Our starting design was a helical minibinder of 74 residues, lying with its first and third helices against a mostly helical, acidic surface of gas vesicle protein K from the Terrabacteria group.

The target sequence, which may be just one domain of that protein, was: MKVSKIKEEAIVSRRLVVLLDELSQELQNTVELLAQLKVKGLTQEQVELILGELSAAISHLHEHTDGLDELIMDEINRFQ

The binder began as: MSKEEQIELALRIARAGKEQIERYGPEPAEKAEKIAKEFLEKVESQELTAKEFQEAIREFWKKVVKLHREILAQ

Along the binder's first helix, E5 sat near the target's E45 and E48, L9 and I13 rested on the stretch from G52 to A56, and R12 and R23 formed salt bridges with E53 and E22. From the third helix, W61 lay across the target's S59, H60 and E63, R69 hydrogen-bonded to the backbone of H64 and D66, and L72 leaned on R15, V18 and L19.

Every structure and every effect on binding here came from a computer model's assessment of the interface, and none was measured. A script chose the edits, and each mutant was built on and compared with the best design up to that point, which I'll call the reference.

We began with Q20H/R23K/R69A, a large predicted loss. In the reference, Q20 and R23 both engaged the target's E22, while R69 held its backbone at H64 and D66. The model could not place the mutant reliably, so there were no new contacts to read. Alanine cannot make arginine's side-chain hydrogen bonds, but any of the three edits could have contributed.

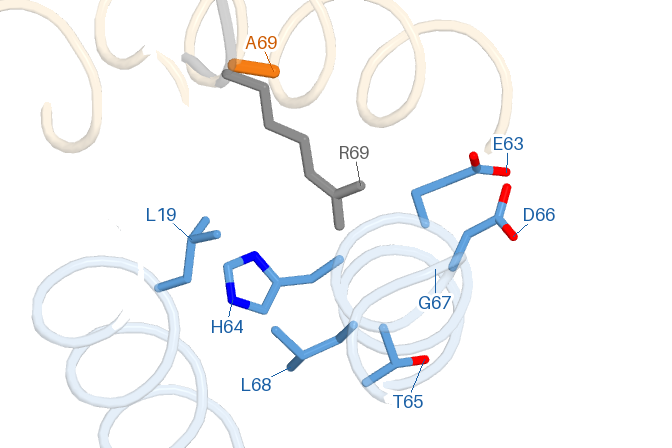
R69A near the target's H64 and D66, with the old side chain in gray, the new one in orange and target residues in blue. Throughout, dashed lines are the polar contacts of just the one model drawn; the description keeps to bonds found in a majority of the models.

R23L gave a predicted gain. The arginine had formed a salt bridge with the target's E22, and the leucine made no lasting contact with the target at all. The contacts did not explain the improvement, although it suggested that this bridge was dispensable. The mutant became the reference.

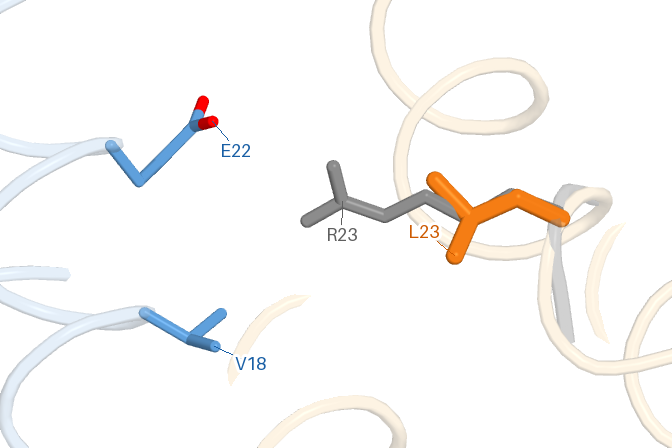
R23L beside the target's V18 and E22.

With W61T came a large predicted loss. Tryptophan had spread its rings over the target's S59, H60 and E63, and with threonine there the binder had no dependable placement. A small, branched side chain presumably could not cover that surface.

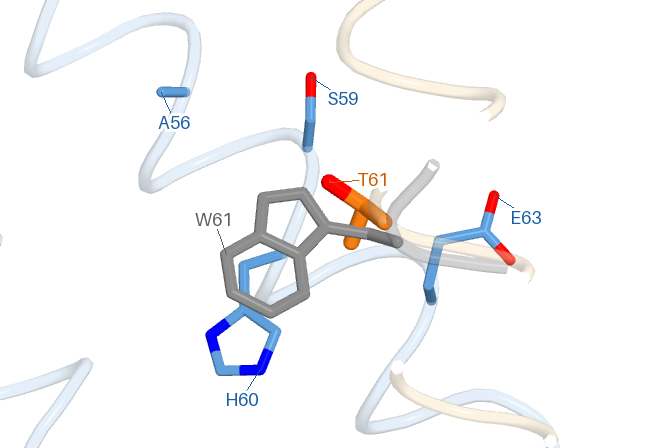
W61T facing the target's A56, S59, H60 and E63.

L9K produced a large predicted loss. Leucine had nestled against the target's G52 and E53, whereas lysine formed a salt bridge with E53. Elsewhere, binder I13 came away from target A56, binder W61 left S59, and binder E5 moved away from E48. Glycine leaves a shallow place on a helix for a nonpolar neighbor to fill, and the new charge pair apparently could not replace that fit.

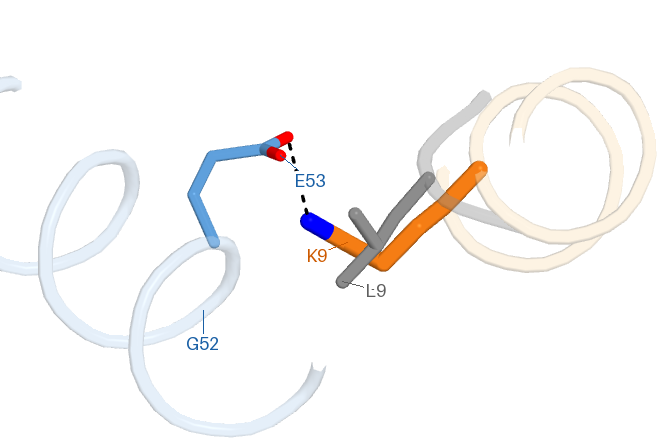
L9K opposite the target's G52 and E53.

For Q54R/R69E/A73K, the result was a large predicted loss. Q54 and A73 had only grazed the target's S55 and R15, while R69 had bonded to its backbone. The mutant's position was too uncertain to interpret. Glutamate cannot donate hydrogen bonds to backbone carbonyls, which made R69E a plausible cause, though it was not tested alone.

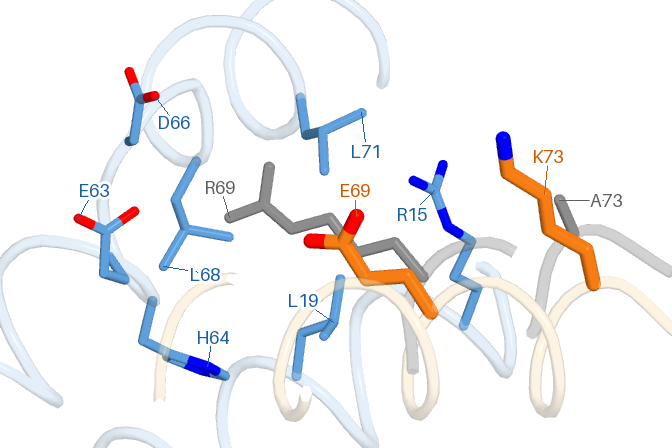
R69E and A73K near the target's R15, H64 and D66.

R12K/R69K/A73T led to a predicted loss. K12 preserved the salt bridge to the target's E53, and T73 brushed R15 much as alanine had. K69 kept the hydrogen bond to the backbone of target D66 but dropped the one to H64. Lysine's single amino group may bridge those sites less well than arginine's broad guanidinium, although the other edits could share the blame.

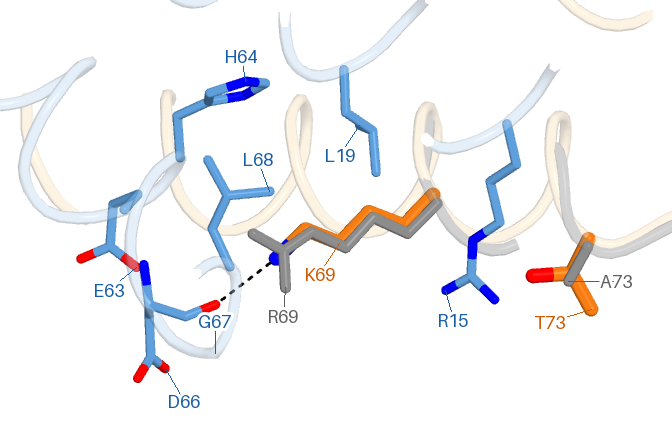
R69K and A73T with the target's R15, H64 and D66.

I13V brought a predicted gain. Isoleucine had pressed against the target's A56, and valine, one carbon smaller, only skimmed it. Perhaps the smaller side chain let the helices settle together more comfortably, but the contacts alone gave no clear reason. V13 joined L23 in the reference.

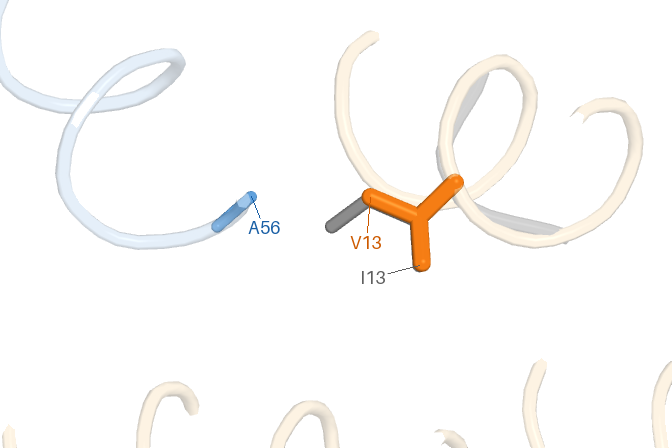
I13V next to the target's A56.

A large predicted loss followed from R12L/Q20H/L72D. In the reference, R12 paired with the target's E53, Q20 hydrogen-bonded to E22 and H60, and L72 lay against R15, V18 and L19. The model found no convincing arrangement for the mutant. Removing a salt bridge, altering a hydrogen-bonding group and putting a charge on a largely nonpolar patch could each have hurt.

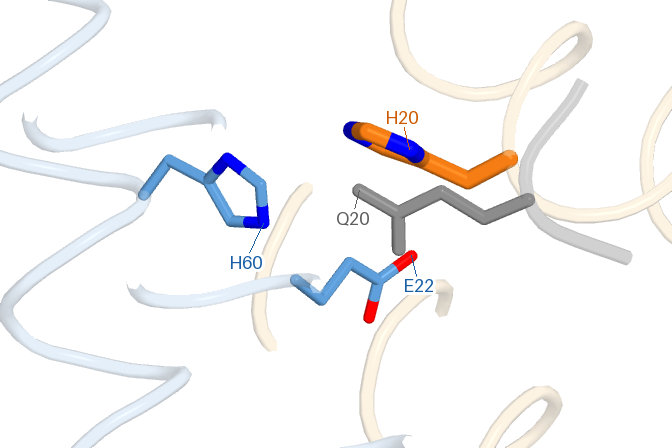
Q20H with the target's E22 and H60.

R69Y, on its own, caused a large predicted loss. Tyrosine found a contact with the target's L71 but gave up arginine's hydrogen bonds to the backbone of H64 and D66. Here a single edit isolated the position, and it suggested that those bonds were worth more than the added packing.

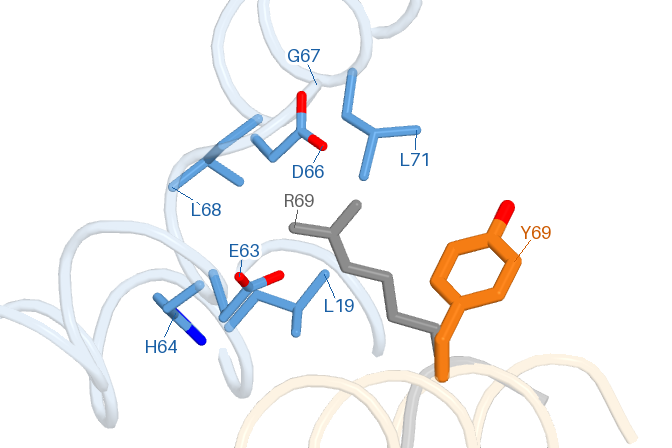
R69Y among the target's H64, D66 and L71.

The outcome for R69Q was a large predicted loss. Glutamine can donate hydrogen bonds, yet it made neither of arginine's bonds to the target backbone and only brushed the target's R15. Where a helix gives way to a loop, as the target's did here, backbone carbonyls are often left exposed. Arginine's reach and positive charge probably suited them better than a shorter, neutral amide.

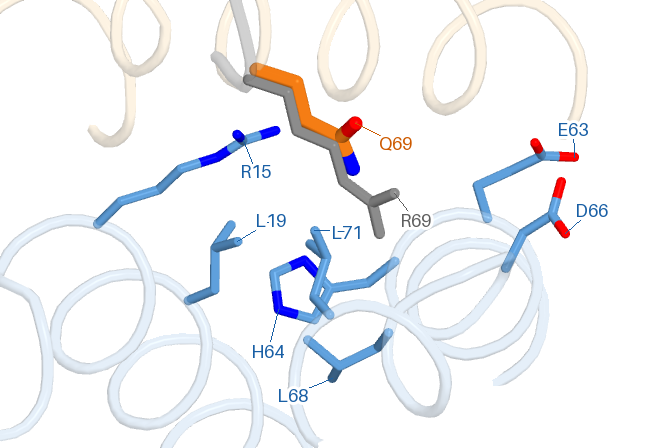
R69Q near the target's R15, H64 and D66.

W61F registered a predicted loss, milder than that of W61T. Phenylalanine still lay on the target's S59, H60 and E63, but the hydrogen bond from binder Q20 to target H60 disappeared. Taken with the threonine result, this suggested that an aromatic ring did part of the job and that tryptophan's larger one did it best.

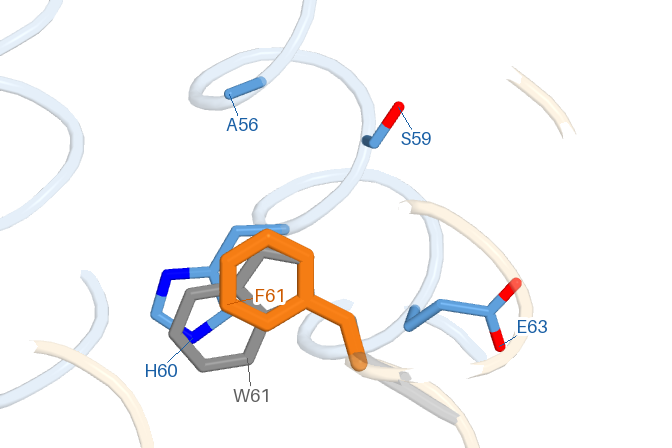
W61F against the target's S59, H60 and E63.

L72I made essentially no predicted difference. Like leucine, isoleucine rested on the target's R15, V18 and L19, and the binder backbone at positions 72 and 73 gained hydrogen bonds to R15. Those extra bonds brought no evident benefit. The patch seemed to accept either nonpolar shape, and the reference kept its leucine.

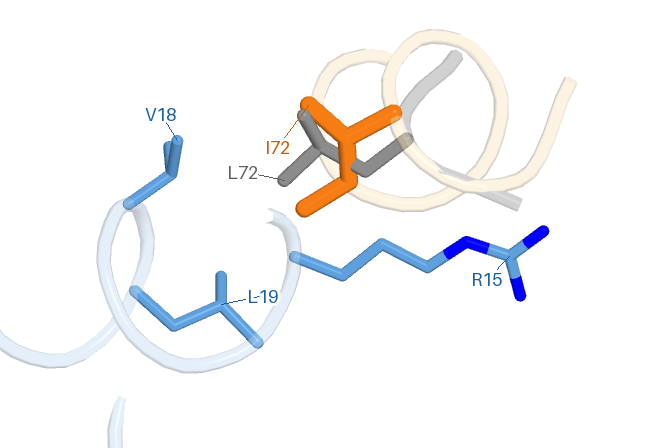
L72I beside the target's R15, V18 and L19.

E5L yielded a predicted gain. The glutamate had touched the target's L49 while sitting close to the like charges of E45 and E48. Leucine kept the L49 contact and packed against E48 as well. The likely explanation was relief of repulsion together with a better nonpolar fit, and L5 was carried forward.

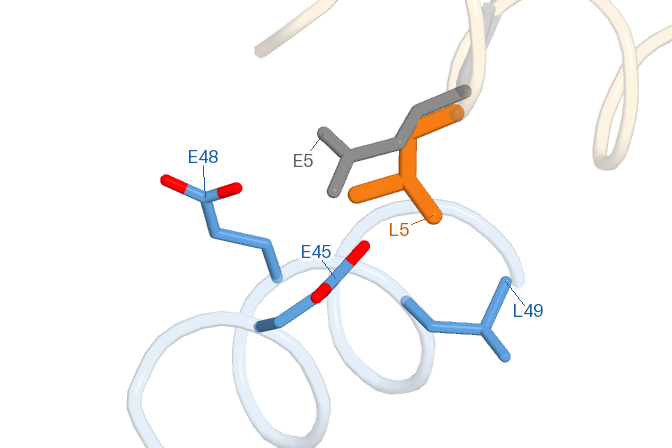
E5L near the target's E45, E48 and L49.

L9Y resulted in a large predicted loss. Where leucine had lain on the target's G52 and E53, tyrosine lay on L49 and G52 and hydrogen-bonded to the backbone of L49. Binder L5 lost its contact with target E48, and binder R58 lost a salt bridge with E63. As with lysine, a new polar bond came with disruption elsewhere, suggesting that this spot needed something compact and nonpolar.

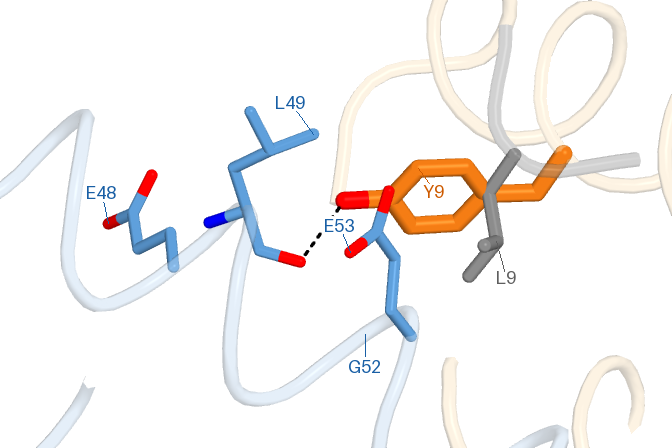
L9Y with the target's L49, G52 and E53.

Next was A16K/L23R/H68E, a predicted gain. Neither A16 nor L23 had held a contact with the target, but K16 now formed a salt bridge with E26, and the restored R23 paired with E22. E68 replaced a histidine that had packed against target E22, putting like charges close together, and binder L72 slipped off V18. The bridges may have outweighed those costs, though no edit could be credited alone, especially as removing R23 had been favorable earlier. All three entered the reference.

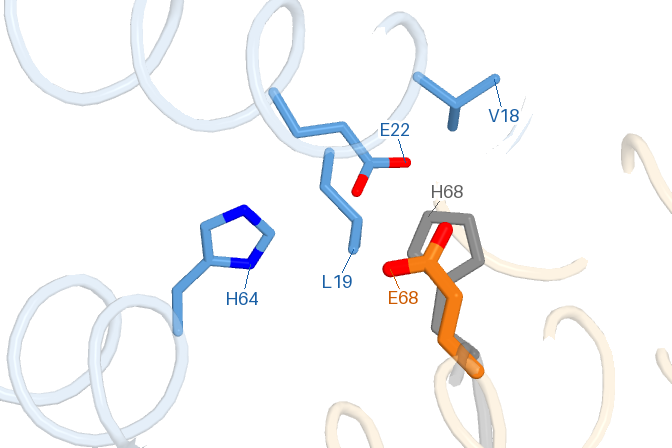
H68E near the target's V18, L19, E22 and H64.

Q54F/R69Y/L72I came out as a large predicted loss. F54 packed on the target's G52 and S55, where glutamine had only grazed S55 and S59. I72 kept leucine's contacts with target R15 and L19 and added a backbone hydrogen bond to R15, while binder E68 picked up L19. Y69 lay on target L19 and L71 and retained the backbone bond to H64, but lost the one to D66. Since R69Y alone had been so costly, it was the likeliest cause.

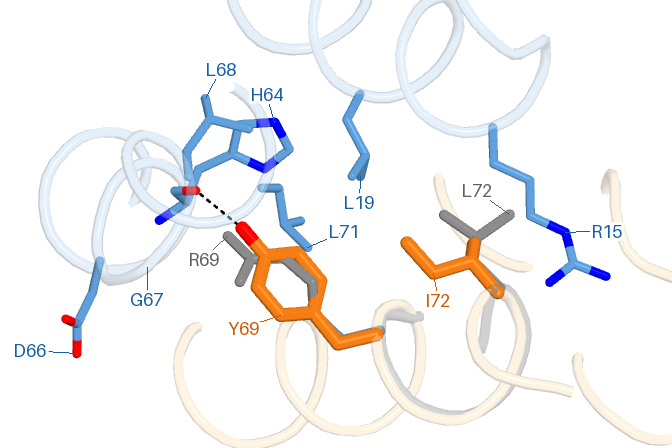
R69Y and L72I among the target's R15, L19, H64, D66 and L71.

Q46E left predicted binding about where it was. This binder residue sat in a loop and had no sustained contact with the target as either glutamine or glutamate, so the added charge presumably had little to act on. The edit was not kept.

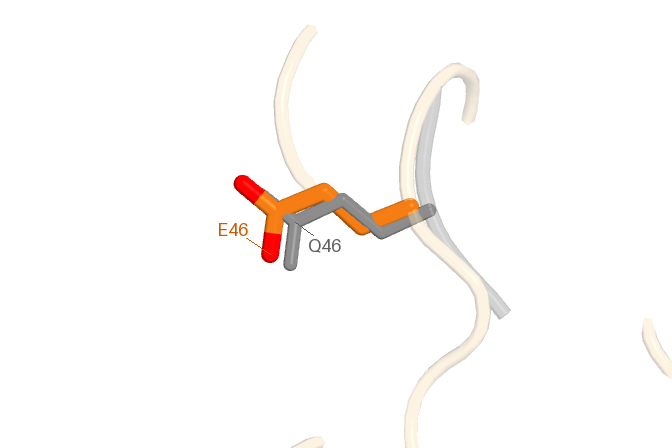
Q46E, with no target residue near enough to be drawn.

From V64I we saw no appreciable predicted change. Although this position lay on the binder's third helix, next to interface residue V65, neither valine nor isoleucine steadily reached the target. The reference stayed as it was.

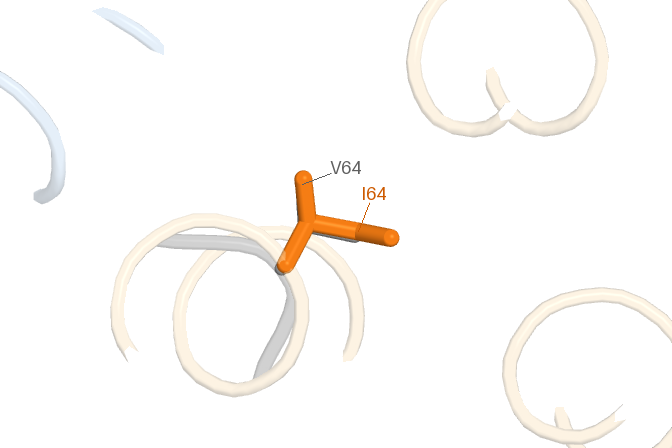
V64I, with no target residue within drawing range.

The best design overall was therefore the one reached with A16K/L23R/H68E. It differed from the start by E5L/I13V/A16K/H68E, position 23 having returned to arginine. It showed a large predicted gain over the starting design, and the model was confident in its interface.

Its sequence was: MSKELQIELALRVARKGKEQIERYGPEPAEKAEKIAKEFLEKVESQELTAKEFQEAIREFWKKVVKLEREILAQ

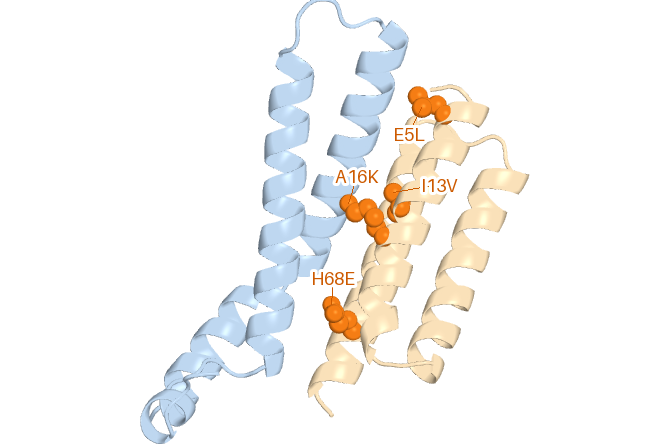
The whole final complex, with the target in pale blue, the binder in pale orange and the side chains that differ from the start as orange spheres.

So what did this target want from a binder? The predictions most clearly favored three residues: arginine at 69, bonding to the target backbone at both H64 and D66; tryptophan at 61, covering S59, H60 and E63; and leucine at 9, fitted against G52 and E53. They also favored leucine over glutamate at 5, beside the target's E48 and L49, and valine over isoleucine at 13, facing A56. At 72, leucine and isoleucine served about equally against the target's R15 and L19.

Around those positions, the best design set binder R12, K16, R23 and R58 against the target's E53, E26, E22 and E63, with binder Q20 bonded to H60. That pattern suited an acidic surface, but the evidence for any individual pair was weaker, and binder E68 may merely have been tolerated.

What the predictions argued against was replacing R69, even with another hydrogen-bond donor, shrinking W61, putting a charged or bulky polar residue at 9, and leaving an acid at 5. At positions 9 and 69, new contacts did not make up for the ones they displaced.